# Substitutions in an antibody Fv against a Treponema DUF4160 protein

Target, a DUF4160 domain-containing protein from Treponema: MPELKRFDGIVIYLMFNDIKHHNKPHVHVFYGEFRASVAIDGTILAGEMPAKQLKSVQNWLKRNEEKAYAAWNLAVQNKHFDKIDS

Starting antibody Fv: VH: QVQLVQSGAEVKKPGASVKVSCKASGYTFIDYGIHWVRQAPGQGLEWMGYINPRDGSTKYAQNFQDRVTMTRDTSISTAYMELSRLRSDDTAVYYCARNDEDLYKMAFAYWGQGTTVTVSS VL: DIVMSQSPSSLSASVGDRVTITCKSSQSIYDAVFEMDALAWYQQKPGKSPKLLIYWASNLESGVPDRFSGSGSGTDFTLTISSLQPEDFATYYCQQYLKGTTFGQGTKLEIK

Here is the predicted structure of the unmutated complex.
Amino acid sequence: MPELKRFDGIVIYLMFNDIKHHNKPHVHVFYGEFRASVAIDGTILAGEMPAKQLKSVQNWLKRNEEKAYAAWNLAVQNKHFDKIDS
Amino acid sequence: QVQLVQSGAEVKKPGASVKVSCKASGYTFIDYGIHWVRQAPGQGLEWMGYINPRDGSTKYAQNFQDRVTMTRDTSISTAYMELSRLRSDDTAVYYCARNDEDLYKMAFAYWGQGTTVTVSS
Amino acid sequence: DIVMSQSPSSLSASVGDRVTITCKSSQSIYDAVFEMDALAWYQQKPGKSPKLLIYWASNLESGVPDRFSGSGSGTDFTLTISSLQPEDFATYYCQQYLKGTTFGQGTKLEIK
């Protein structure tokens, strides 16, 4: 299961297929019918997200920066990673 | 168990409106969008639109944009689809549908039982 | 809007046959966010709601028999049933979900 976190209708994933294209560490974010690829530094790489939810994701990534990079590094190695509870 | 239970069959005259309900249970209602899909007799599936129950925002298929209204009541975990200015070719089974718990799949894993709406002069 | 065209509109086949149903989109349905084609397949039996079979063109939904498979990319997609069973008598629909969502017109599969 590629899910890192869900809150307030937002779901954040690390997708295995996407790991092979690891130019910049990122997550996949869903809200309603919106989807986006967001770098762990908060930059939108692809897709779209309403401003409020994007801000919430960016804040969550900032608070969990080290854990998000650690999960990314495990995923790139095709290894198990845990959800981020914080 | 995720369930979507729809209101009963309706018979309407041309020019009237119909409001179909979809009561959700077995999950947190505001966490998942509700889609509406209809199927005319002997025909295929036609997407009508979507509502996000969290904030009430909607997106409608272009063909329905001037006649459809989708709403919800979060206190009773129920979504509604209202189609106005009914025509005989609006005769169909109307479904509500929801995505899988794994939102990345994006396809509809759960469907209501359908509501038959008959529009006849 | 992205138009989804299925073929054939109907077919008859015998138990044990290999069956292929095609779906073509009017434009690419490749999703750059996921790097996958945004296509699902559904089965619908008379009087019943649709049932999800395949998502992201080739991924089998949980509980769906492995005789069902999906393939294709870009604009051309195929649903294959490798050995037709009596319970596979149904109508099959493709769906794109890249931009809004639209369904194909359906393919009715009848068992001889």

The site spans several target strands and their neighbouring loops. Heavy-chain L103, Y104 and M106 and light-chain F34 gather around target F30, covering a largely hydrophobic patch that includes V11, Y13 and M15. Around it lie charged target residues: R6, D8 and E33 face the heavy chain, while R35 forms a salt bridge with light-chain D31. Numbering is sequential along each chain and follows no antibody scheme.

All structures and binding outcomes here are computed predictions, not measurements. Each mutant is compared with the parent sequence, meaning the best design so far, and only improvements are carried forward.

## Light-chain L98Q

Light-chain L98Q, in CDR-L3, leaves predicted affinity about the same. Leucine hydrogen-bonds to target R35 through its backbone. Glutamine keeps that bond and adds one from its side chain, but an extra hydrogen bond may only repay the cost of displacing water.

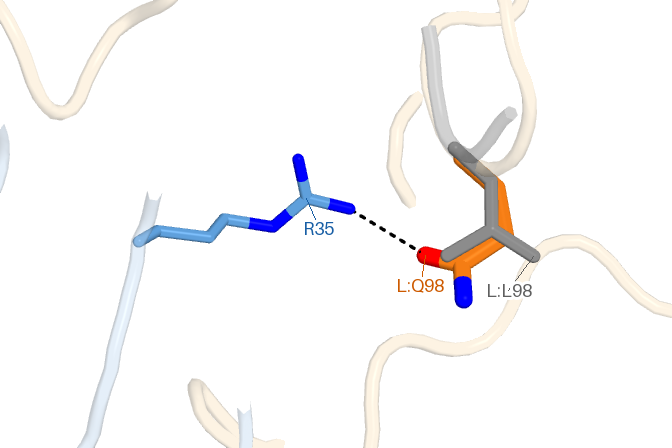
Light-chain L98Q beside target R35, with the old side chain gray, the new one orange and target residues blue. Each close-up shows one of several predicted models, with close polar atoms joined by dashes; the text follows the consensus of the predictions, so the two can differ.

## Heavy-chain D102M

Heavy-chain D102M, in CDR-H3, is predicted to weaken binding greatly. The aspartate sits near the like charge of target E3, so a neutral replacement might seem helpful. The mutant cannot be placed reliably on the target, however, leaving no contacts to explain the loss.

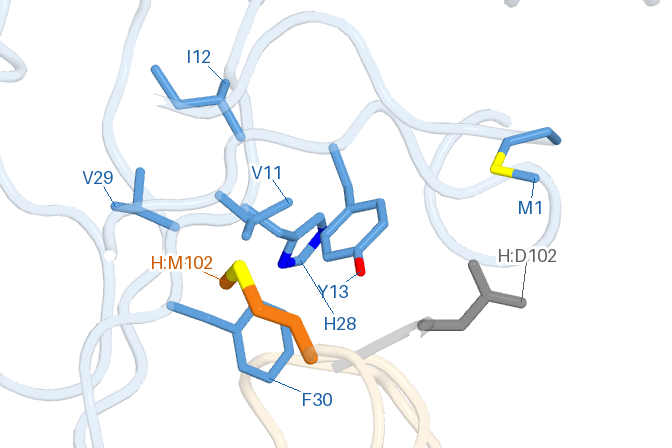
Heavy-chain D102M laid onto the parent's pose, with target residues including M1, V11, Y13 and F30.

## Heavy-chain D102Y

With heavy-chain D102Y, predicted affinity decreases. Tyrosine removes the charge near target E3 and rests against target M1, but heavy-chain Y32 and E101 lose their hydrogen bonds to target R6. Since both replacements fare poorly, aspartate may support a loop shape that larger, more hydrophobic residues disturb.

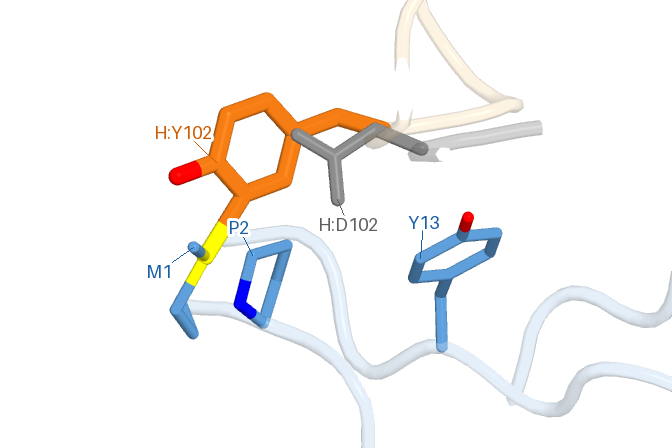
Heavy-chain D102Y with target M1, P2 and Y13.

## Heavy-chain G33T

Heavy-chain G33T, in CDR-H1, is predicted to strengthen binding greatly and enters the parent sequence. Glycine makes no lasting contact, whereas threonine packs against target E33 and hydrogen-bonds to it. Heavy-chain H35 now does both too.

Heavy-chain K59 gives up its salt bridge to target E33, and the like-charge approaches of heavy-chain D102 to target E3 and light-chain E35 to target D18 disappear. The gain plausibly comes from giving target E33 a snug polar pocket.

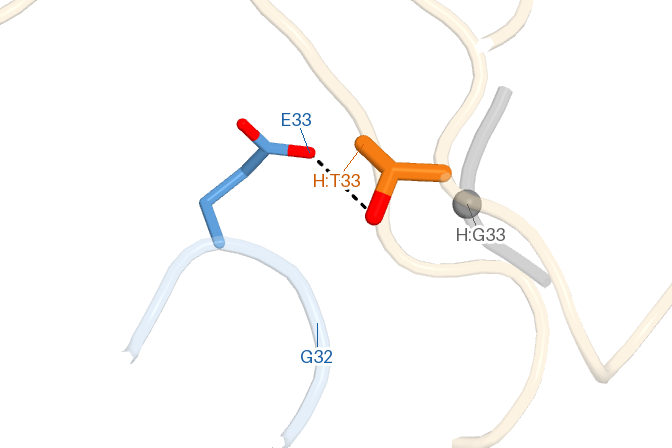
Heavy-chain G33T with target G32 and E33.

## Heavy-chain N52S

Heavy-chain N52S, in CDR-H2, is expected to hurt. Asparagine, which hydrogen-bonds to target Y31 in the starting design, only grazes target Y31 and G32 in this parent. The shorter serine loses even that contact, suggesting that reach matters here.

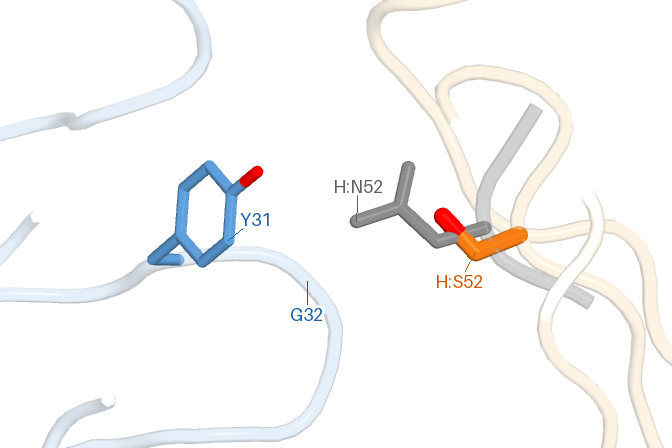
Heavy-chain N52S with target Y31 and G32.

## Heavy-chain Y104W

Predicted affinity hardly moves with heavy-chain Y104W, in CDR-H3. Both aromatic side chains lie against target M1, Y13 and F30, so the larger ring fits but finds no new partner.

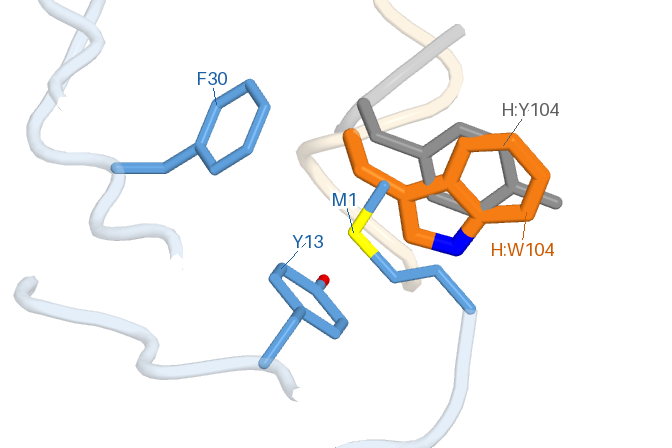
Heavy-chain Y104W with target M1, Y13 and F30.

## Heavy-chain N52D

Heavy-chain N52D is predicted to impair binding severely. Asparagine brushes target Y31 and G32, aspartate only G32. Heavy-chain D31 gains a salt bridge to target R6, but heavy-chain H35 and R54 stop packing against target E33 and Y31, respectively, and heavy-chain L103 loses its backbone hydrogen bond to target Y13. Together with the serine mutant, this suggests that both the length and the neutral amide of asparagine count.

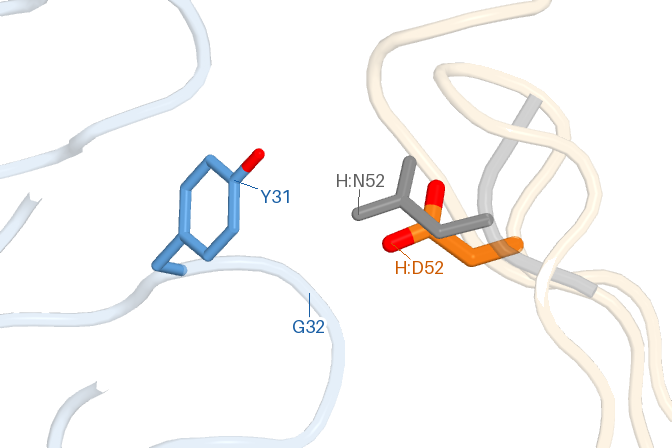
Heavy-chain N52D with target Y31 and G32.

## Heavy-chain M106G

Heavy-chain M106G, in CDR-H3, is expected neither to help nor to hurt. Methionine leans on target F30 and R35, and glycine holds neither contact. A side chain can apparently touch the centre of a site while contributing little overall.

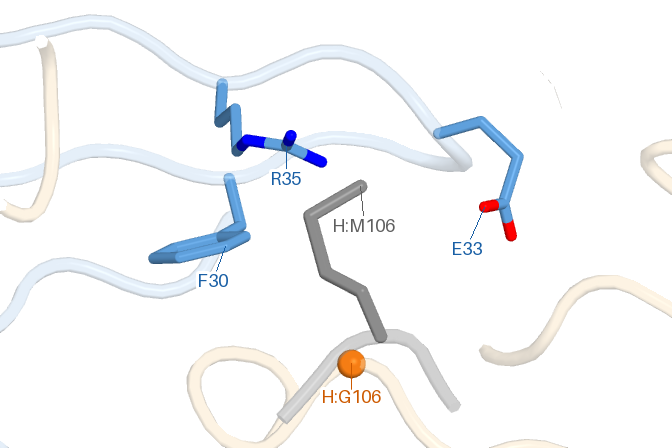
Heavy-chain M106G with target F30, E33 and R35.

## Heavy-chain Y104M

Heavy-chain Y104M leaves predicted binding essentially unchanged. Methionine keeps contact with target Y13 but trades M1 and F30 for M15. Light-chain Y97 gains a backbone hydrogen bond to target R35, heavy-chain L103 loses its own to target Y13, and light-chain E35 nears the like-charged target D18. Hydrophobic bulk against target Y13 may be sufficient here.

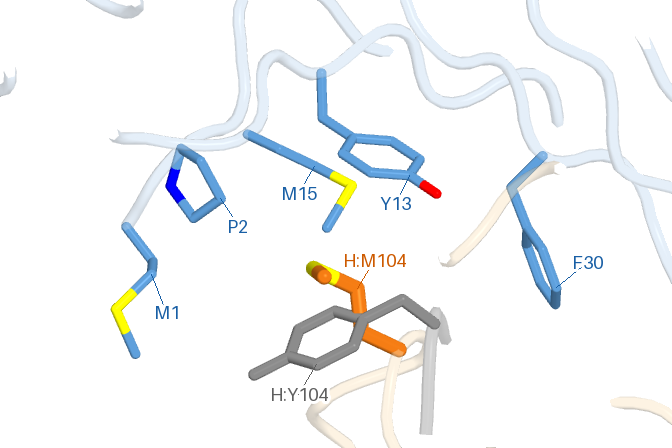
Heavy-chain Y104M with target M1, P2, Y13, M15 and F30.

## Light-chain V33W

Predicted affinity decreases sharply with light-chain V33W, in CDR-L1. Valine sits against target R35, A36 and A46. Tryptophan keeps the alanines and reaches target H28 and S37, but leaves R35. Despite its wider reach, the large ring probably fits this surface less well than compact valine.

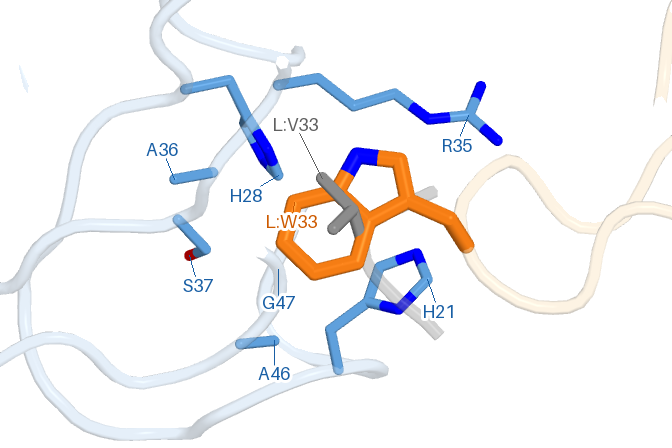
Light-chain V33W with target residues including H28, R35, A36, S37 and A46.

## Light-chain F34M

Light-chain F34M, in CDR-L1, is predicted to improve binding and joins heavy-chain G33T in the parent sequence. Phenylalanine contacts target M1, F30 and R35, and methionine retains M1 and F30. Light-chain Y97 gains a backbone hydrogen bond to target R35 and heavy-chain M106 meets target E33, although heavy-chain D102 again nears target E3. A flexible side chain may cover the hydrophobic patch while letting its neighbours settle.

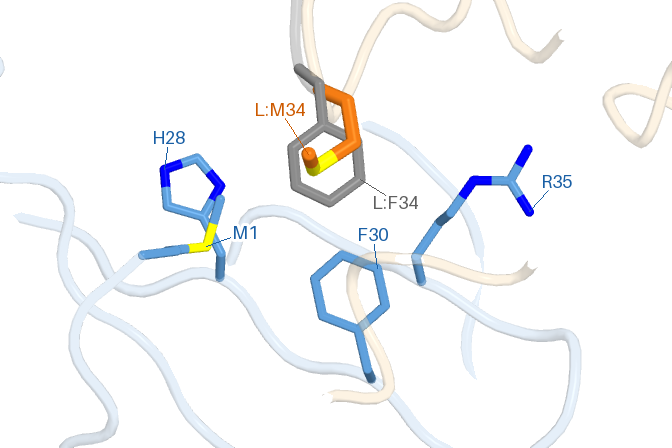
Light-chain F34M with target M1, H28, F30 and R35.

## Light-chain E35G

Light-chain E35G, in CDR-L1, makes little difference to predicted affinity. Glutamate has no persistent target contact in this parent, and glycine only skims target H21, so little appears to be lost or gained.

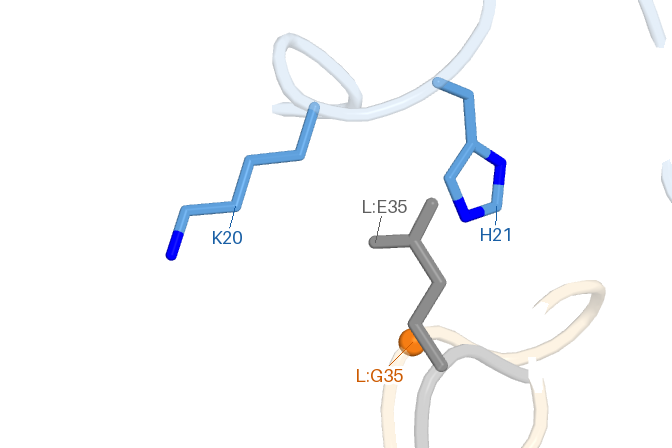
Light-chain E35G with target K20 and H21.

## Heavy-chain N99R

Predicted affinity increases with heavy-chain N99R, in CDR-H3, and this mutant becomes the parent sequence. Asparagine scarcely reaches target G32 and E33, while the longer, positive arginine forms a salt bridge with E33. Heavy-chain D102 is no longer close to target E3, and heavy-chain M106 releases target R35. Pairing the charge of a glutamate already held by hydrogen bonds is the likely benefit.

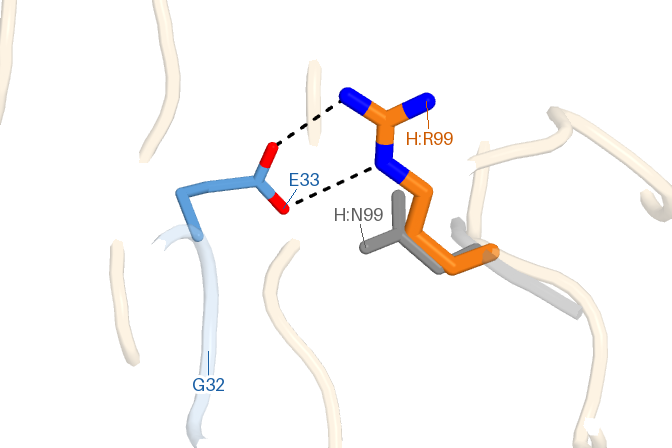
Heavy-chain N99R with target G32 and E33.

## Heavy-chain R54I

Heavy-chain R54I, in CDR-H2, is predicted to weaken binding. Arginine hydrogen-bonds to the backbone of target D8 and lies along target D8 and Y31. Isoleucine cannot donate that bond and merely brushes Y31. Heavy-chain D31 also loses contact with target G9, and heavy-chain N52 its hydrogen bond to target Y31. New packing of heavy-chain R99 against target E33 apparently does not compensate.

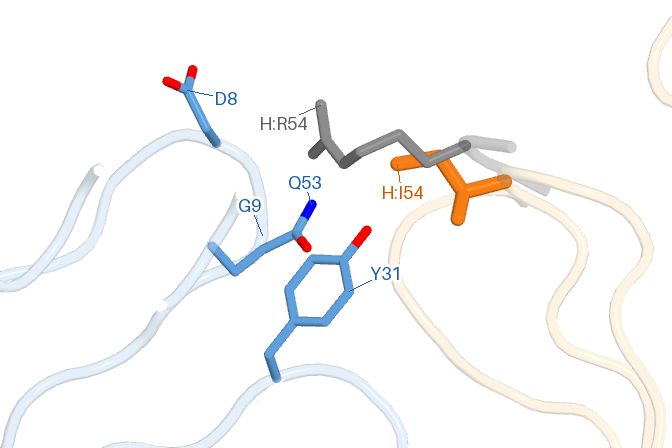
Heavy-chain R54I with target D8, G9, Y31 and Q53.

## Heavy-chain R54N

Heavy-chain R54N is expected to hurt badly. Asparagine keeps the bond to the target D8 backbone and the contact with target Y31. It and heavy-chain D55 both add hydrogen bonds to that tyrosine, and heavy-chain R99 packs against target E33.

Packing against target D8 is lost, however, as are the contacts of heavy-chain D31 with target G9 and light-chain M34 with target M15. Both replacements suggest that arginine's length and charge matter beside acidic target D8, though the contacts do not explain the size of this drop.

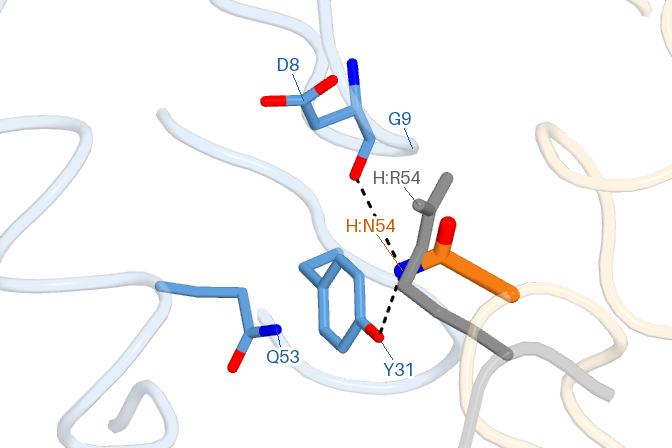
Heavy-chain R54N with target D8, G9, Y31 and Q53.

## Light-chain E35N

With light-chain E35N, predicted binding stays roughly level. In this parent, glutamate touches target H21 and hydrogen-bonds to it. Asparagine contacts target D18 and H21 without that bond, while light-chain V33 gains a backbone hydrogen bond to target H28. As with glycine, the position appears tolerant.

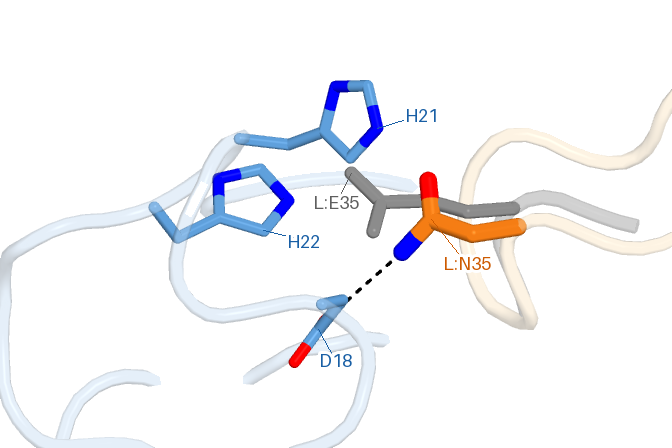
Light-chain E35N with target D18, H21 and H22.

## Light-chain A32M

Light-chain A32M, in CDR-L1, has no clear effect on predicted affinity. Alanine and methionine each make only glancing contact with target A46, so the extra length seems to go unused.

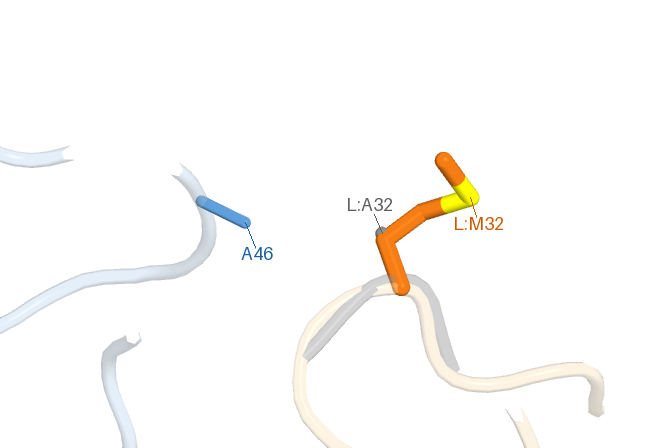
Light-chain A32M with target A46.

## Light-chain L98F

Predicted affinity holds about steady with light-chain L98F. Phenylalanine, like leucine, only grazes target R35, and light-chain V33 gains a backbone hydrogen bond to target H28. Given the similar glutamine result, side-chain identity seems to matter little here.

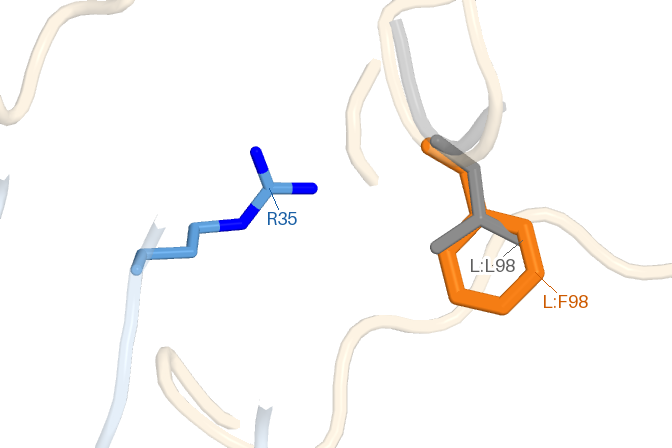
Light-chain L98F with target R35.

## Heavy-chain G33T/N99R with light-chain F34M

The best design overall carries heavy-chain G33T/N99R and light-chain F34M. It is predicted to bind far better than the start, and its interface is modelled with confidence.

Final sequence: VH: QVQLVQSGAEVKKPGASVKVSCKASGYTFIDYTIHWVRQAPGQGLEWMGYINPRDGSTKYAQNFQDRVTMTRDTSISTAYMELSRLRSDDTAVYYCARRDEDLYKMAFAYWGQGTTVTVSS VL: DIVMSQSPSSLSASVGDRVTITCKSSQSIYDAVMEMDALAWYQQKPGKSPKLLIYWASNLESGVPDRFSGSGSGTDFTLTISSLQPEDFATYYCQQYLKGTTFGQGTKLEIK

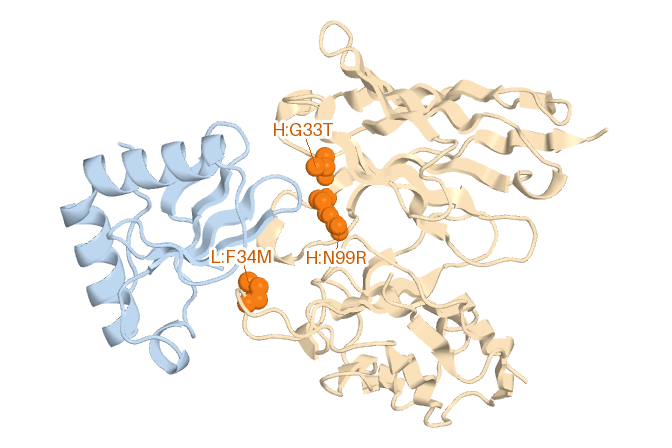
The whole final complex, target pale blue and binder pale orange, with heavy-chain G33T/N99R and light-chain F34M as orange spheres.

## What this target wants from a binder

The predictions favor surrounding target E33 with hydrogen-bond donors and a positive charge, supplied by heavy-chain T33, H35 and R99. Beside target D8 and Y31, they favor the long, cationic heavy-chain R54 and the neutral amide of heavy-chain N52.

The patch around target F30 and Y13 suits hydrophobic cover: heavy-chain L103, a large aromatic or methionine at heavy-chain 104, and methionine over phenylalanine at light-chain 34. Compact light-chain V33 suits target A36 and A46. Light-chain D31 pairs with target R35, and heavy-chain Y32 and E101 bond to target R6, although these, like heavy-chain H35 and L103, are untested by substitution.

The predictions argue against tryptophan at light-chain 33, serine or aspartate at heavy-chain 52, shorter neutral residues at heavy-chain 54, and bulky hydrophobic replacements for heavy-chain D102. The substitutions tried at light-chain 32, 35 and 98 and heavy-chain 106 change little. Across this site, an added contact alone is a poor guide to predicted affinity, so judge each substitution together with what its neighbours gain and lose.